The surface covered by the binder was a largely helical face of a Streptomyces phosphopantetheine-binding protein, where exposed aromatic and aliphatic side chains lay between short loops and charged residues. The binder was an antibody Fv, numbered here sequentially along each chain rather than by an antibody convention. Nothing was measured in the laboratory: all structures and outcomes were computational predictions.

Target sequence: MKPAEIAALMAEVLQVNEFTEHDNFFELGGSSLLAVALVSKINEKSSAEVSLIDLIYAPTAAGITERLARGGAR

Starting design: VH: EVQLLQSGAELVRPGALVKLSCKASGFNVQRLLTHWVKQRPEQGLEWFGWIFAQVGFVIYDPKFQGKASITADTSSNTAYLQLSSLTSEDTAVYYCAGRGISNRKNIYWGQGTSVTVSS VL: DVLMTQTPLSLPVSLGDQASISCRSSQSVDFGEYGNELEWYLQKPGQSPKLLIYKASNRASGVPDRFSGSGSGTDFTLKISRVEAEDLGVYYCFQEDEDNLTFGGGTKLEIK

Modelled complex:
Amino acid sequence: MKPAEIAALMAEVLQVNEFTEHDNFFELGGSSLLAVALVSKINEKSSAEVSLIDLIYAPTAAGITERLARGGAR
Amino acid sequence: EVQLLQSGAELVRPGALVKLSCKASGFNVQRLLTHWVKQRPEQGLEWFGWIFAQVGFVIYDPKFQGKASITADTSSNTAYLQLSSLTSEDTAVYYCAGRGISNRKNIYWGQGTSVTVSS
Amino acid sequence: DVLMTQTPLSLPVSLGDQASISCRSSQSVDFGEYGNELEWYLQKPGQSPKLLIYKASNRASGVPDRFSGSGSGTDFTLKISRVEAEDLGVYYCFQEDEDNLTFGGGTKLEIK
């Protein structure tokens, strides 16, 4: 997935109009429920998987893209 | 300025339970990744878990699962470590260490809490 | 599952010497903005650990430039260009990989 696609999912989950590739999901209101929803949506669209732990360590669309490129969930 | 202030020394008997505290000031505990680290007398550092209170997520090293319970109370700005079924092997200094999830340059360590399990 | 092996266990030096401490991980460490972490800590007697190096090579806030970190993959090195008395203590490498966070066994830097 491209960073812009992940940023769009983050915006959708957070119900905000815009979310840049460098915005922090948790600083903009990511809760446990929203974080689980986001991870599920990413994993539906990606061949590699990410975990909630990945999102905590890499809470931006750019960061999740980097983790997906390195093989996803650990 | 971020500070982590840990609770005072504990002297406890085998089989007891102890709850250690790590109070944050200068930063919200819910925005910290709070680690717990054990150091037995004259031994090395041993990581055994962290909590991210904003989502209520906790990770344990498998060796400490069942021994340790890590929680946080955002209203008191405090992380907690509960140790159960204490043995002499639990005699150690326990540190908390907090880091903002995007802050790699800094990590803030508590002063440590000494736990002595004596028979 | 990552094991961190430090060598040597004890490193006797004279003040002013260069010191070199090795850390080897059982799995490759992958760097990037959001990649895995390889860190170096110093613990002086009776004190909490202090972060020296993050992401293998970046000095933490307030750390003197005589400390340098290097390495990639599985092999990492901490160098101290001119050892001072305040540098004595136990050095730990630390890997942070999501659900597997591990300290090395430590290297005691001490006077000959």

Initially, heavy-chain CDR-H2 covered target F26, L52, I53 and I56, both chains met target Y57, and light-chain CDR-L1 and CDR-L3 faced target D54, E66, R67 and R70. Each variant was built on and compared with the incumbent, the best design up to that point.

## Variant 1

Heavy-chain F52->W and light-chain F31->N, checked together in silico, looked like a large downgrade. In CDR-H2, F52 had packed against target F26 and I56, whereas F31 in CDR-L1 had only grazed target R70. The variant could not be placed reliably on the target, so its contacts were unknown, and neither replacement could be singled out.

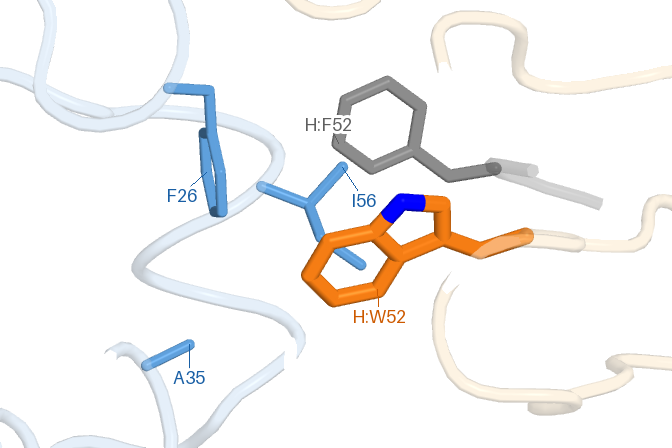
Heavy-chain F52->W near target F26, A35 and I56, with the old side chain gray, the new one orange and target residues blue. Only one of the repeated predictions is pictured each time, with dashes for its possible hydrogen bonds; a bond that most other predictions lack is treated as absent in the text.

## Variant 2

Predicted affinity following heavy-chain F52->W alone turned out lower. Again no dependable binding arrangement emerged. Tryptophan preserved aromatic character but added bulk, suggesting that the space beside target F26 and I56 suited the smaller ring. The loss was milder than with light-chain F31->N included.

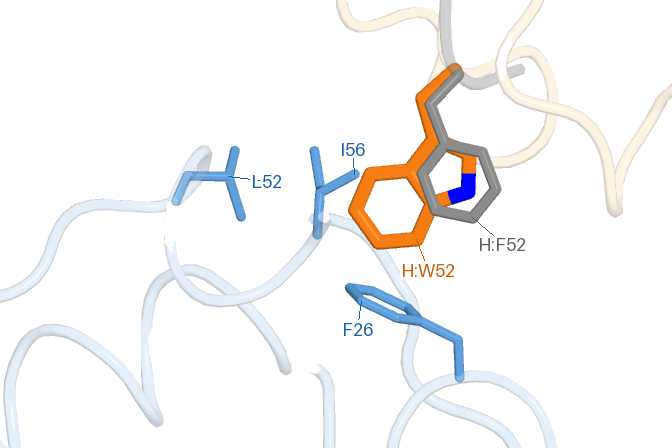
Heavy-chain F52->W near target F26, L52 and I56.

## Variant 3

With heavy-chain F52->I, predicted binding deteriorated sharply versus the incumbent. The binder's placement was once more uncertain. Isoleucine was hydrophobic but branched and lacked a flat face to offer target F26. Taken with the tryptophan result, this implied a need for phenylalanine's particular size and shape.

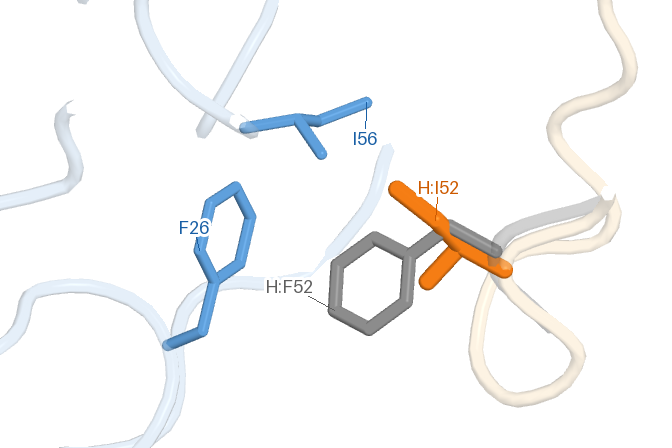
Heavy-chain F52->I near target F26 and I56.

## Variant 4

With light-chain E33->I, the binder was predicted to hold the target about as firmly, and the incumbent stayed. This CDR-L1 glutamate had hydrogen-bonded to target E66 through backbone; isoleucine made no stable contact. Light-chain Y34 also lost its backbone bonds to target E66 and R67, while heavy-chain S102 in CDR-H3 gained a hydrogen bond to target E27. The glutamate appeared dispensable.

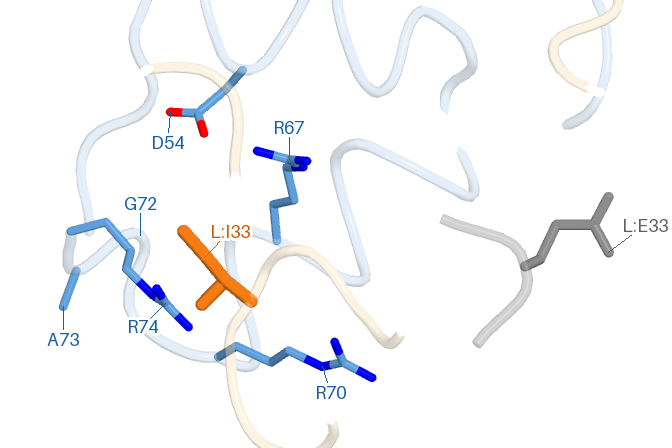
Light-chain E33->I with target D54, R67, R70 and R74.

## Variant 5

Checked in silico, light-chain D30->S looked neutral and was not retained. A salt bridge from CDR-L1 to target R70 dwindled to a marginal contact, while heavy-chain I101 in CDR-H3 gained packing against target I56. Either the bridge contributed little, as is common for exposed ion pairs, or the new packing offset its loss.

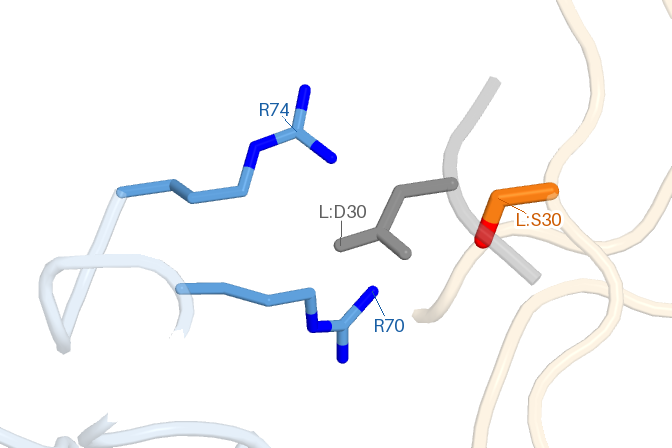
Light-chain D30->S near target R70 and R74.

## Variant 6

Computed affinity following light-chain Y34->D turned out higher, making this variant the incumbent. The CDR-L1 tyrosine had rested on target A58, T60 and G63, with a hydrogen bond to T60 and backbone bonds to E66 and R67. Aspartate instead formed salt bridges with target R67 and R70. Pairing with these arginines apparently outweighed the lost packing, the nearby negative charge of target E66 and the loss of the light-chain D30 salt bridge. Heavy-chain S102 also gained a hydrogen bond to target E27.

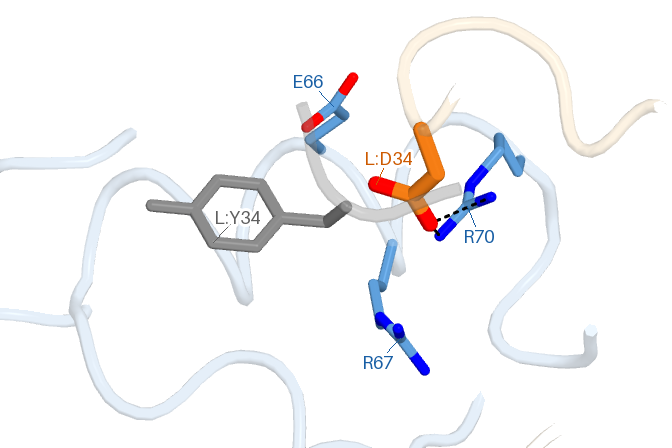
Light-chain Y34->D near target E66, R67 and R70.

## Variant 7

With heavy-chain F57->S and light-chain D34->P and D97->N, modelled binding deteriorated greatly. In CDR-H2, F57 had covered target L52, I53 and I56, but serine only brushed L52 and I56. Proline packed against target A58 without the aspartate's salt bridges, and N97 in CDR-L3 lost a tenuous contact with target R74. Reduced hydrophobic burial and lost charge pairing were both plausible causes, but could not be separated.

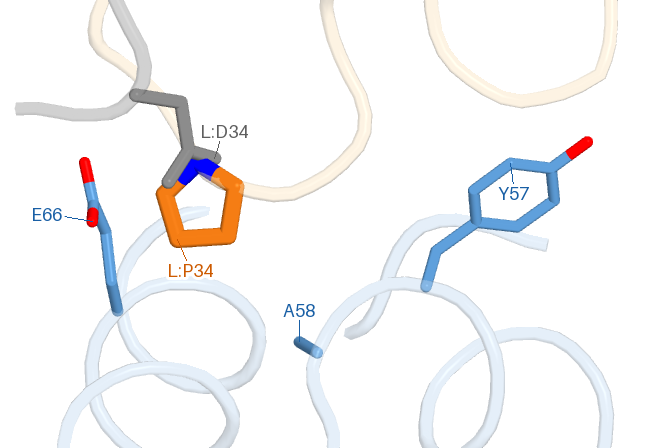
Light-chain D34->P near target Y57, A58 and E66.

## Variant 8

With light-chain L101->R, the binder was expected to hold the target just as firmly, leaving the incumbent in place. This CDR-L3 leucine had made no persistent contact, whereas the longer arginine hydrogen-bonded to target Y57. Heavy-chain I101 and S102 gained contacts with target N24 and E27, but heavy-chain L33 left target Y57 and light-chain E33 left target E66. The gains and losses seemed to cancel.

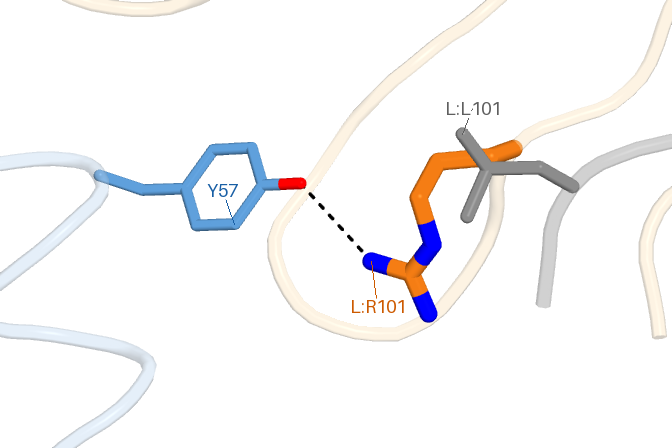
Light-chain L101->R near target Y57.

## Variant 9

Heavy-chain V55->H with light-chain D34->Y and E98->W looked, in silico, like a major downgrade. V55 in CDR-H2 had packed on target F26 and S32, D34 had paired with target R67 and R70, and E98 in CDR-L3 had paired with target R67 and R74. No trustworthy complex was obtained. Restoring tyrosine undid an earlier gain, and the other bulky rings may have crowded the interface, but individual effects remained unresolved.

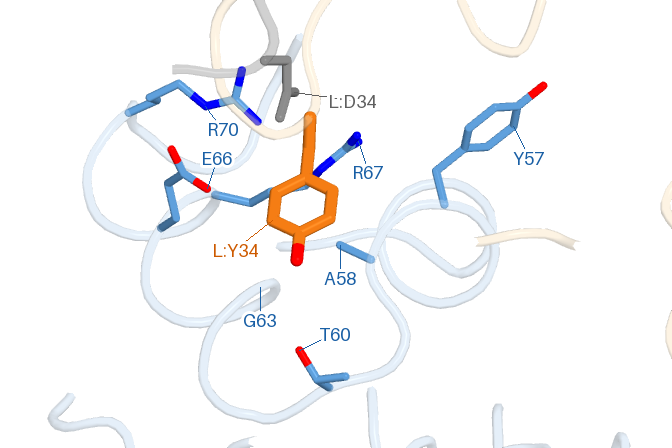
Light-chain D34->Y near target Y57, A58, T60, E66, R67 and R70.

## Variant 10

Predicted affinity following light-chain G32->E, E33->L and E98->K turned out much higher, and all were carried into the new incumbent. E98 had bridged to target R67 and R74 but lay close to the like-charged target D54; lysine formed a salt bridge with D54 while still packing on target I53 and Y57. In CDR-L1, leucine removed a negative charge beside target E66 and packed along E66, R67 and R70. E32 merely skimmed target R70, where glycine had made no stable contact, and light-chain D30 regained its bridge to that arginine. Relief of charge repulsion was a reasonable explanation, although no single replacement could be credited.

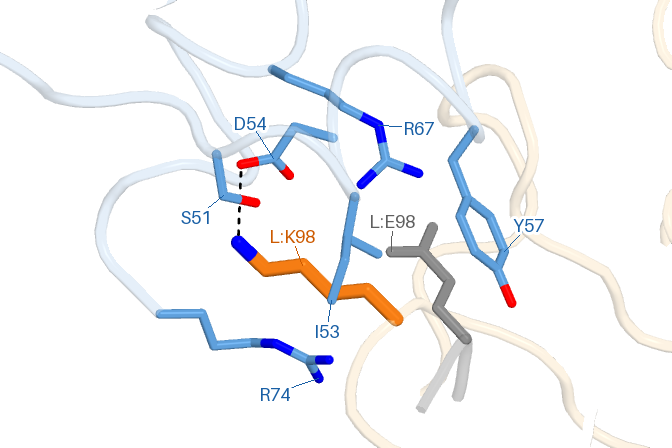
Light-chain E98->K near target I53, D54, Y57, R67 and R74.

## Variant 11

With heavy-chain F52->W and light-chain L33->G, computed binding fell far below that of the incumbent. The position of the binder could not be established. Tryptophan again replaced the ring that had fitted against target F26 and I56, and glycine removed the side chain lying along target E66, R67 and R70. The earlier tryptophan results made it a likely contributor, leaving the cost of glycine unknown.

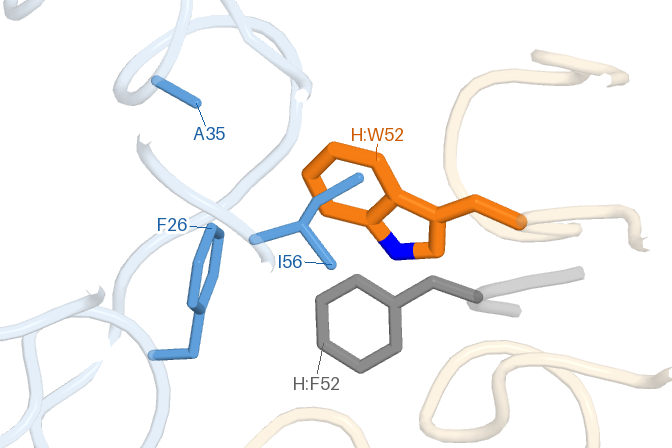
Heavy-chain F52->W near target F26, A35 and I56.

## Variant 12

With heavy-chain Q54->R, the binder was predicted to hold the target far less firmly. The CDR-H2 glutamine had packed on target F26 and hydrogen-bonded to the backbone of F26 and G30. Arginine made only glancing contact with target F26 and E27, and the binder shifted: heavy-chain W50 lost its packing and hydrogen bond with target Y57, and heavy-chain F57 left target I53. In this background, the longer side chain apparently disturbed the seating of the loop.

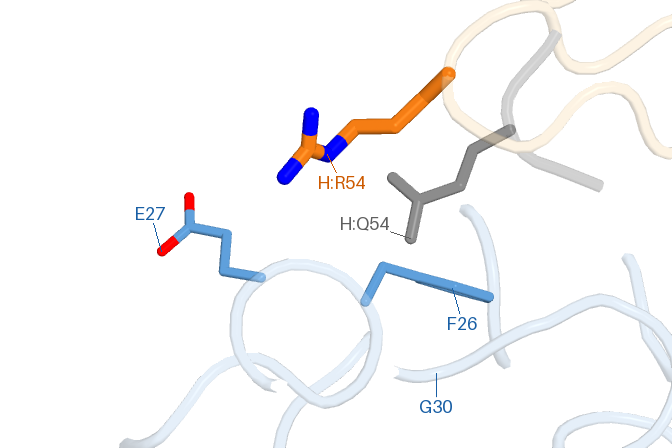
Heavy-chain Q54->R near target F26, E27 and G30.

## Variant 13

Checked in silico, heavy-chain Q54->R together with light-chain L101->R looked like an upgrade and became the incumbent. R54 now kept the packing and backbone hydrogen bond with target F26, though not the bond to G30. R101 hydrogen-bonded to target Y57, which leucine had scarcely reached. Heavy-chain R31 in CDR-H1 gained a salt bridge with target E27, and heavy-chain R104 in CDR-H3 packed on target Y57. Since Q54->R alone had been unfavorable and L101->R neutral in an earlier background, the pair seemed to cooperate, perhaps because the bond to Y57 steadied an orientation that accommodated R54.

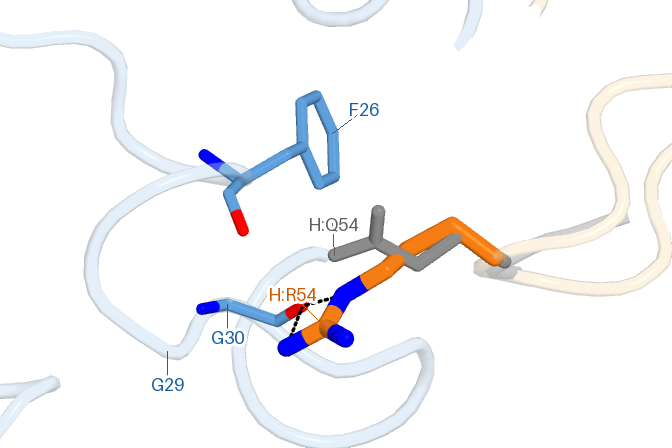
Heavy-chain Q54->R near target F26, G29 and G30.

## Variant 14

Modelled affinity following heavy-chain L33->P turned out much lower. This CDR-H1 leucine had only grazed target I56, and proline made no stable contact, a change too small to explain the result. However, heavy-chain R31 lost its salt bridge with target E27, and heavy-chain I101 lost contact with target N24 and E27. Proline, which restricts the backbone and lacks an amide hydrogen, may have distorted the surrounding loops.

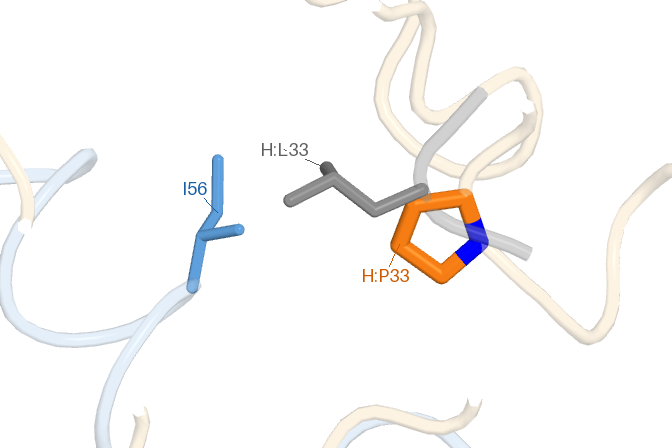
Heavy-chain L33->P near target I56.

## Variant 15

With heavy-chain F57->H and light-chain L33->N, predicted binding deteriorated markedly. Histidine still packed on target L52, I53 and I56, but placed a polar ring on a nonpolar surface. Asparagine exchanged leucine's packing along target E66, R67 and R70 for a hydrogen bond to E66. CDR-H3 also lost contacts with target N24, E27 and Y57. Either polar replacement could have been responsible.

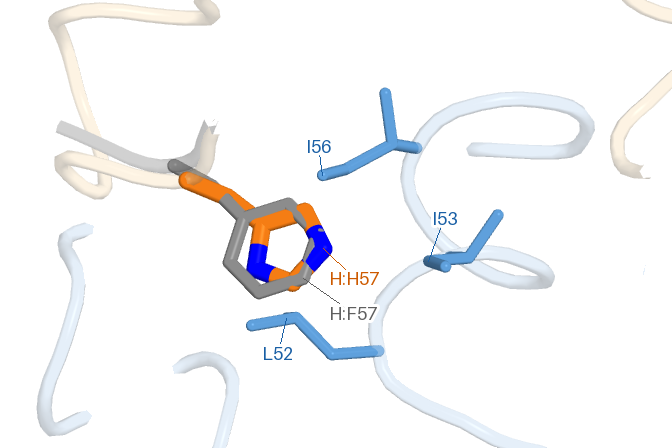
Heavy-chain F57->H near target L52, I53 and I56.

## Variant 16

With heavy-chain R31->T, F57->S and S102->T, the binder was computed to hold the target much less firmly. T31 lost the salt bridge to target E27, and T102 packed on target P59 instead of hydrogen-bonding to E27. S57 again left target L52, I53 and I56 largely uncovered. Withdrawal from both the acidic residue and the hydrophobic patch probably mattered, in unknown proportions.

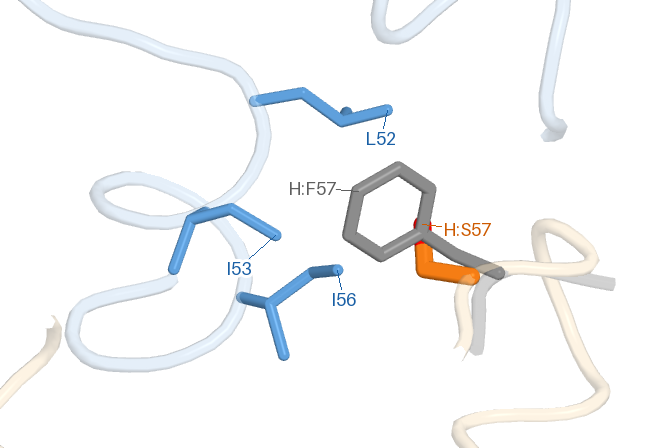
Heavy-chain F57->S near target L52, I53 and I56.

## Variant 17

Light-chain R101->G, checked in silico, looked like a severe downgrade. The hydrogen bond to target Y57 disappeared, as did the distant bonds from heavy-chain R54 to the target F26 backbone and from heavy-chain I101 to target N24. This supported the inference that R101 helped keep R54 seated, although glycine might also have loosened CDR-L3.

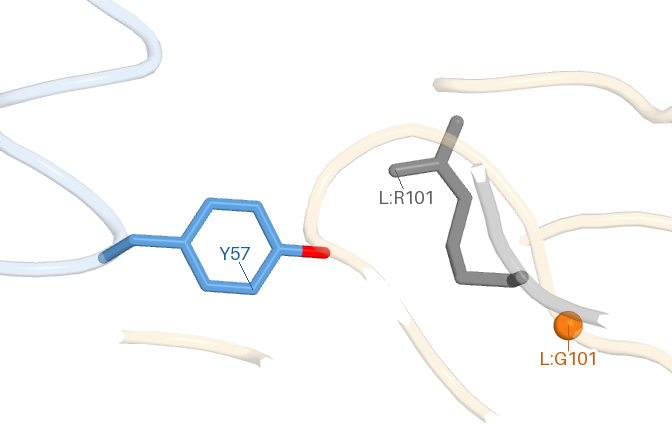
Light-chain R101->G near target Y57.

## Final design and target preferences

The best design was variant 13, carrying heavy-chain Q54->R and light-chain G32->E, E33->L, Y34->D, E98->K and L101->R. Its interface was modelled with confidence, and its predicted binding far exceeded that of the starting design.

Final sequence: VH: EVQLLQSGAELVRPGALVKLSCKASGFNVQRLLTHWVKQRPEQGLEWFGWIFARVGFVIYDPKFQGKASITADTSSNTAYLQLSSLTSEDTAVYYCAGRGISNRKNIYWGQGTSVTVSS VL: DVLMTQTPLSLPVSLGDQASISCRSSQSVDFELDGNELEWYLQKPGQSPKLLIYKASNRASGVPDRFSGSGSGTDFTLKISRVEAEDLGVYYCFQEDKDNRTFGGGTKLEIK

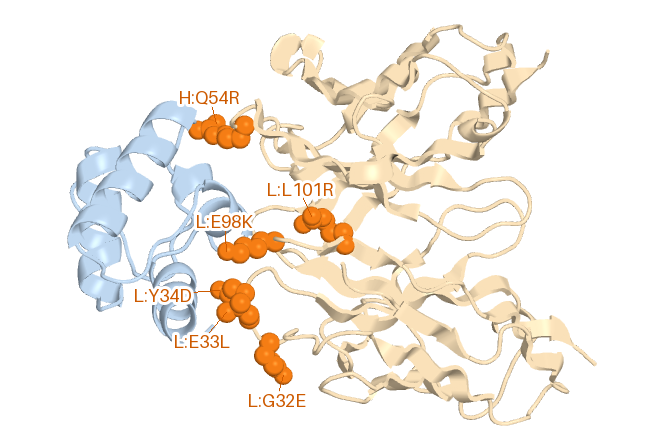
The final complex, with the target pale blue, the binder pale orange and side chains differing from the start shown as orange spheres.

The predictions favored closely fitted hydrophobic coverage of target F26, L52, I53 and I56. Phenylalanine was preferred at heavy-chain 52 and probably at 57, although the latter was only replaced in combinations; heavy-chain W50, V55 and I59 completed the patch. Target Y57 was met by packing and hydrogen bonds from heavy-chain W50 and light-chain E96, and by a hydrogen bond from light-chain R101.

Around this core, the models favored complementary charge: heavy-chain R31, aided by the S102 hydroxyl, at target E27; light-chain K98 at target D54; and aspartates at light-chain 30 and 34 near target R67 and R70. The D30 bridge had appeared expendable, and D34 ultimately kept only a backbone bond to R67. Leucine at light-chain 33 suited the stretch along target E66, R67 and R70 as part of a combined change, whereas isoleucine alone had brought no gain.

The predictions argued against tryptophan or isoleucine at heavy-chain 52, proline at heavy-chain 33 and, less certainly, polar residues at heavy-chain 57 or an acidic side chain facing target D54. Arginine at heavy-chain 54 was favored only when accompanied by arginine at light-chain 101.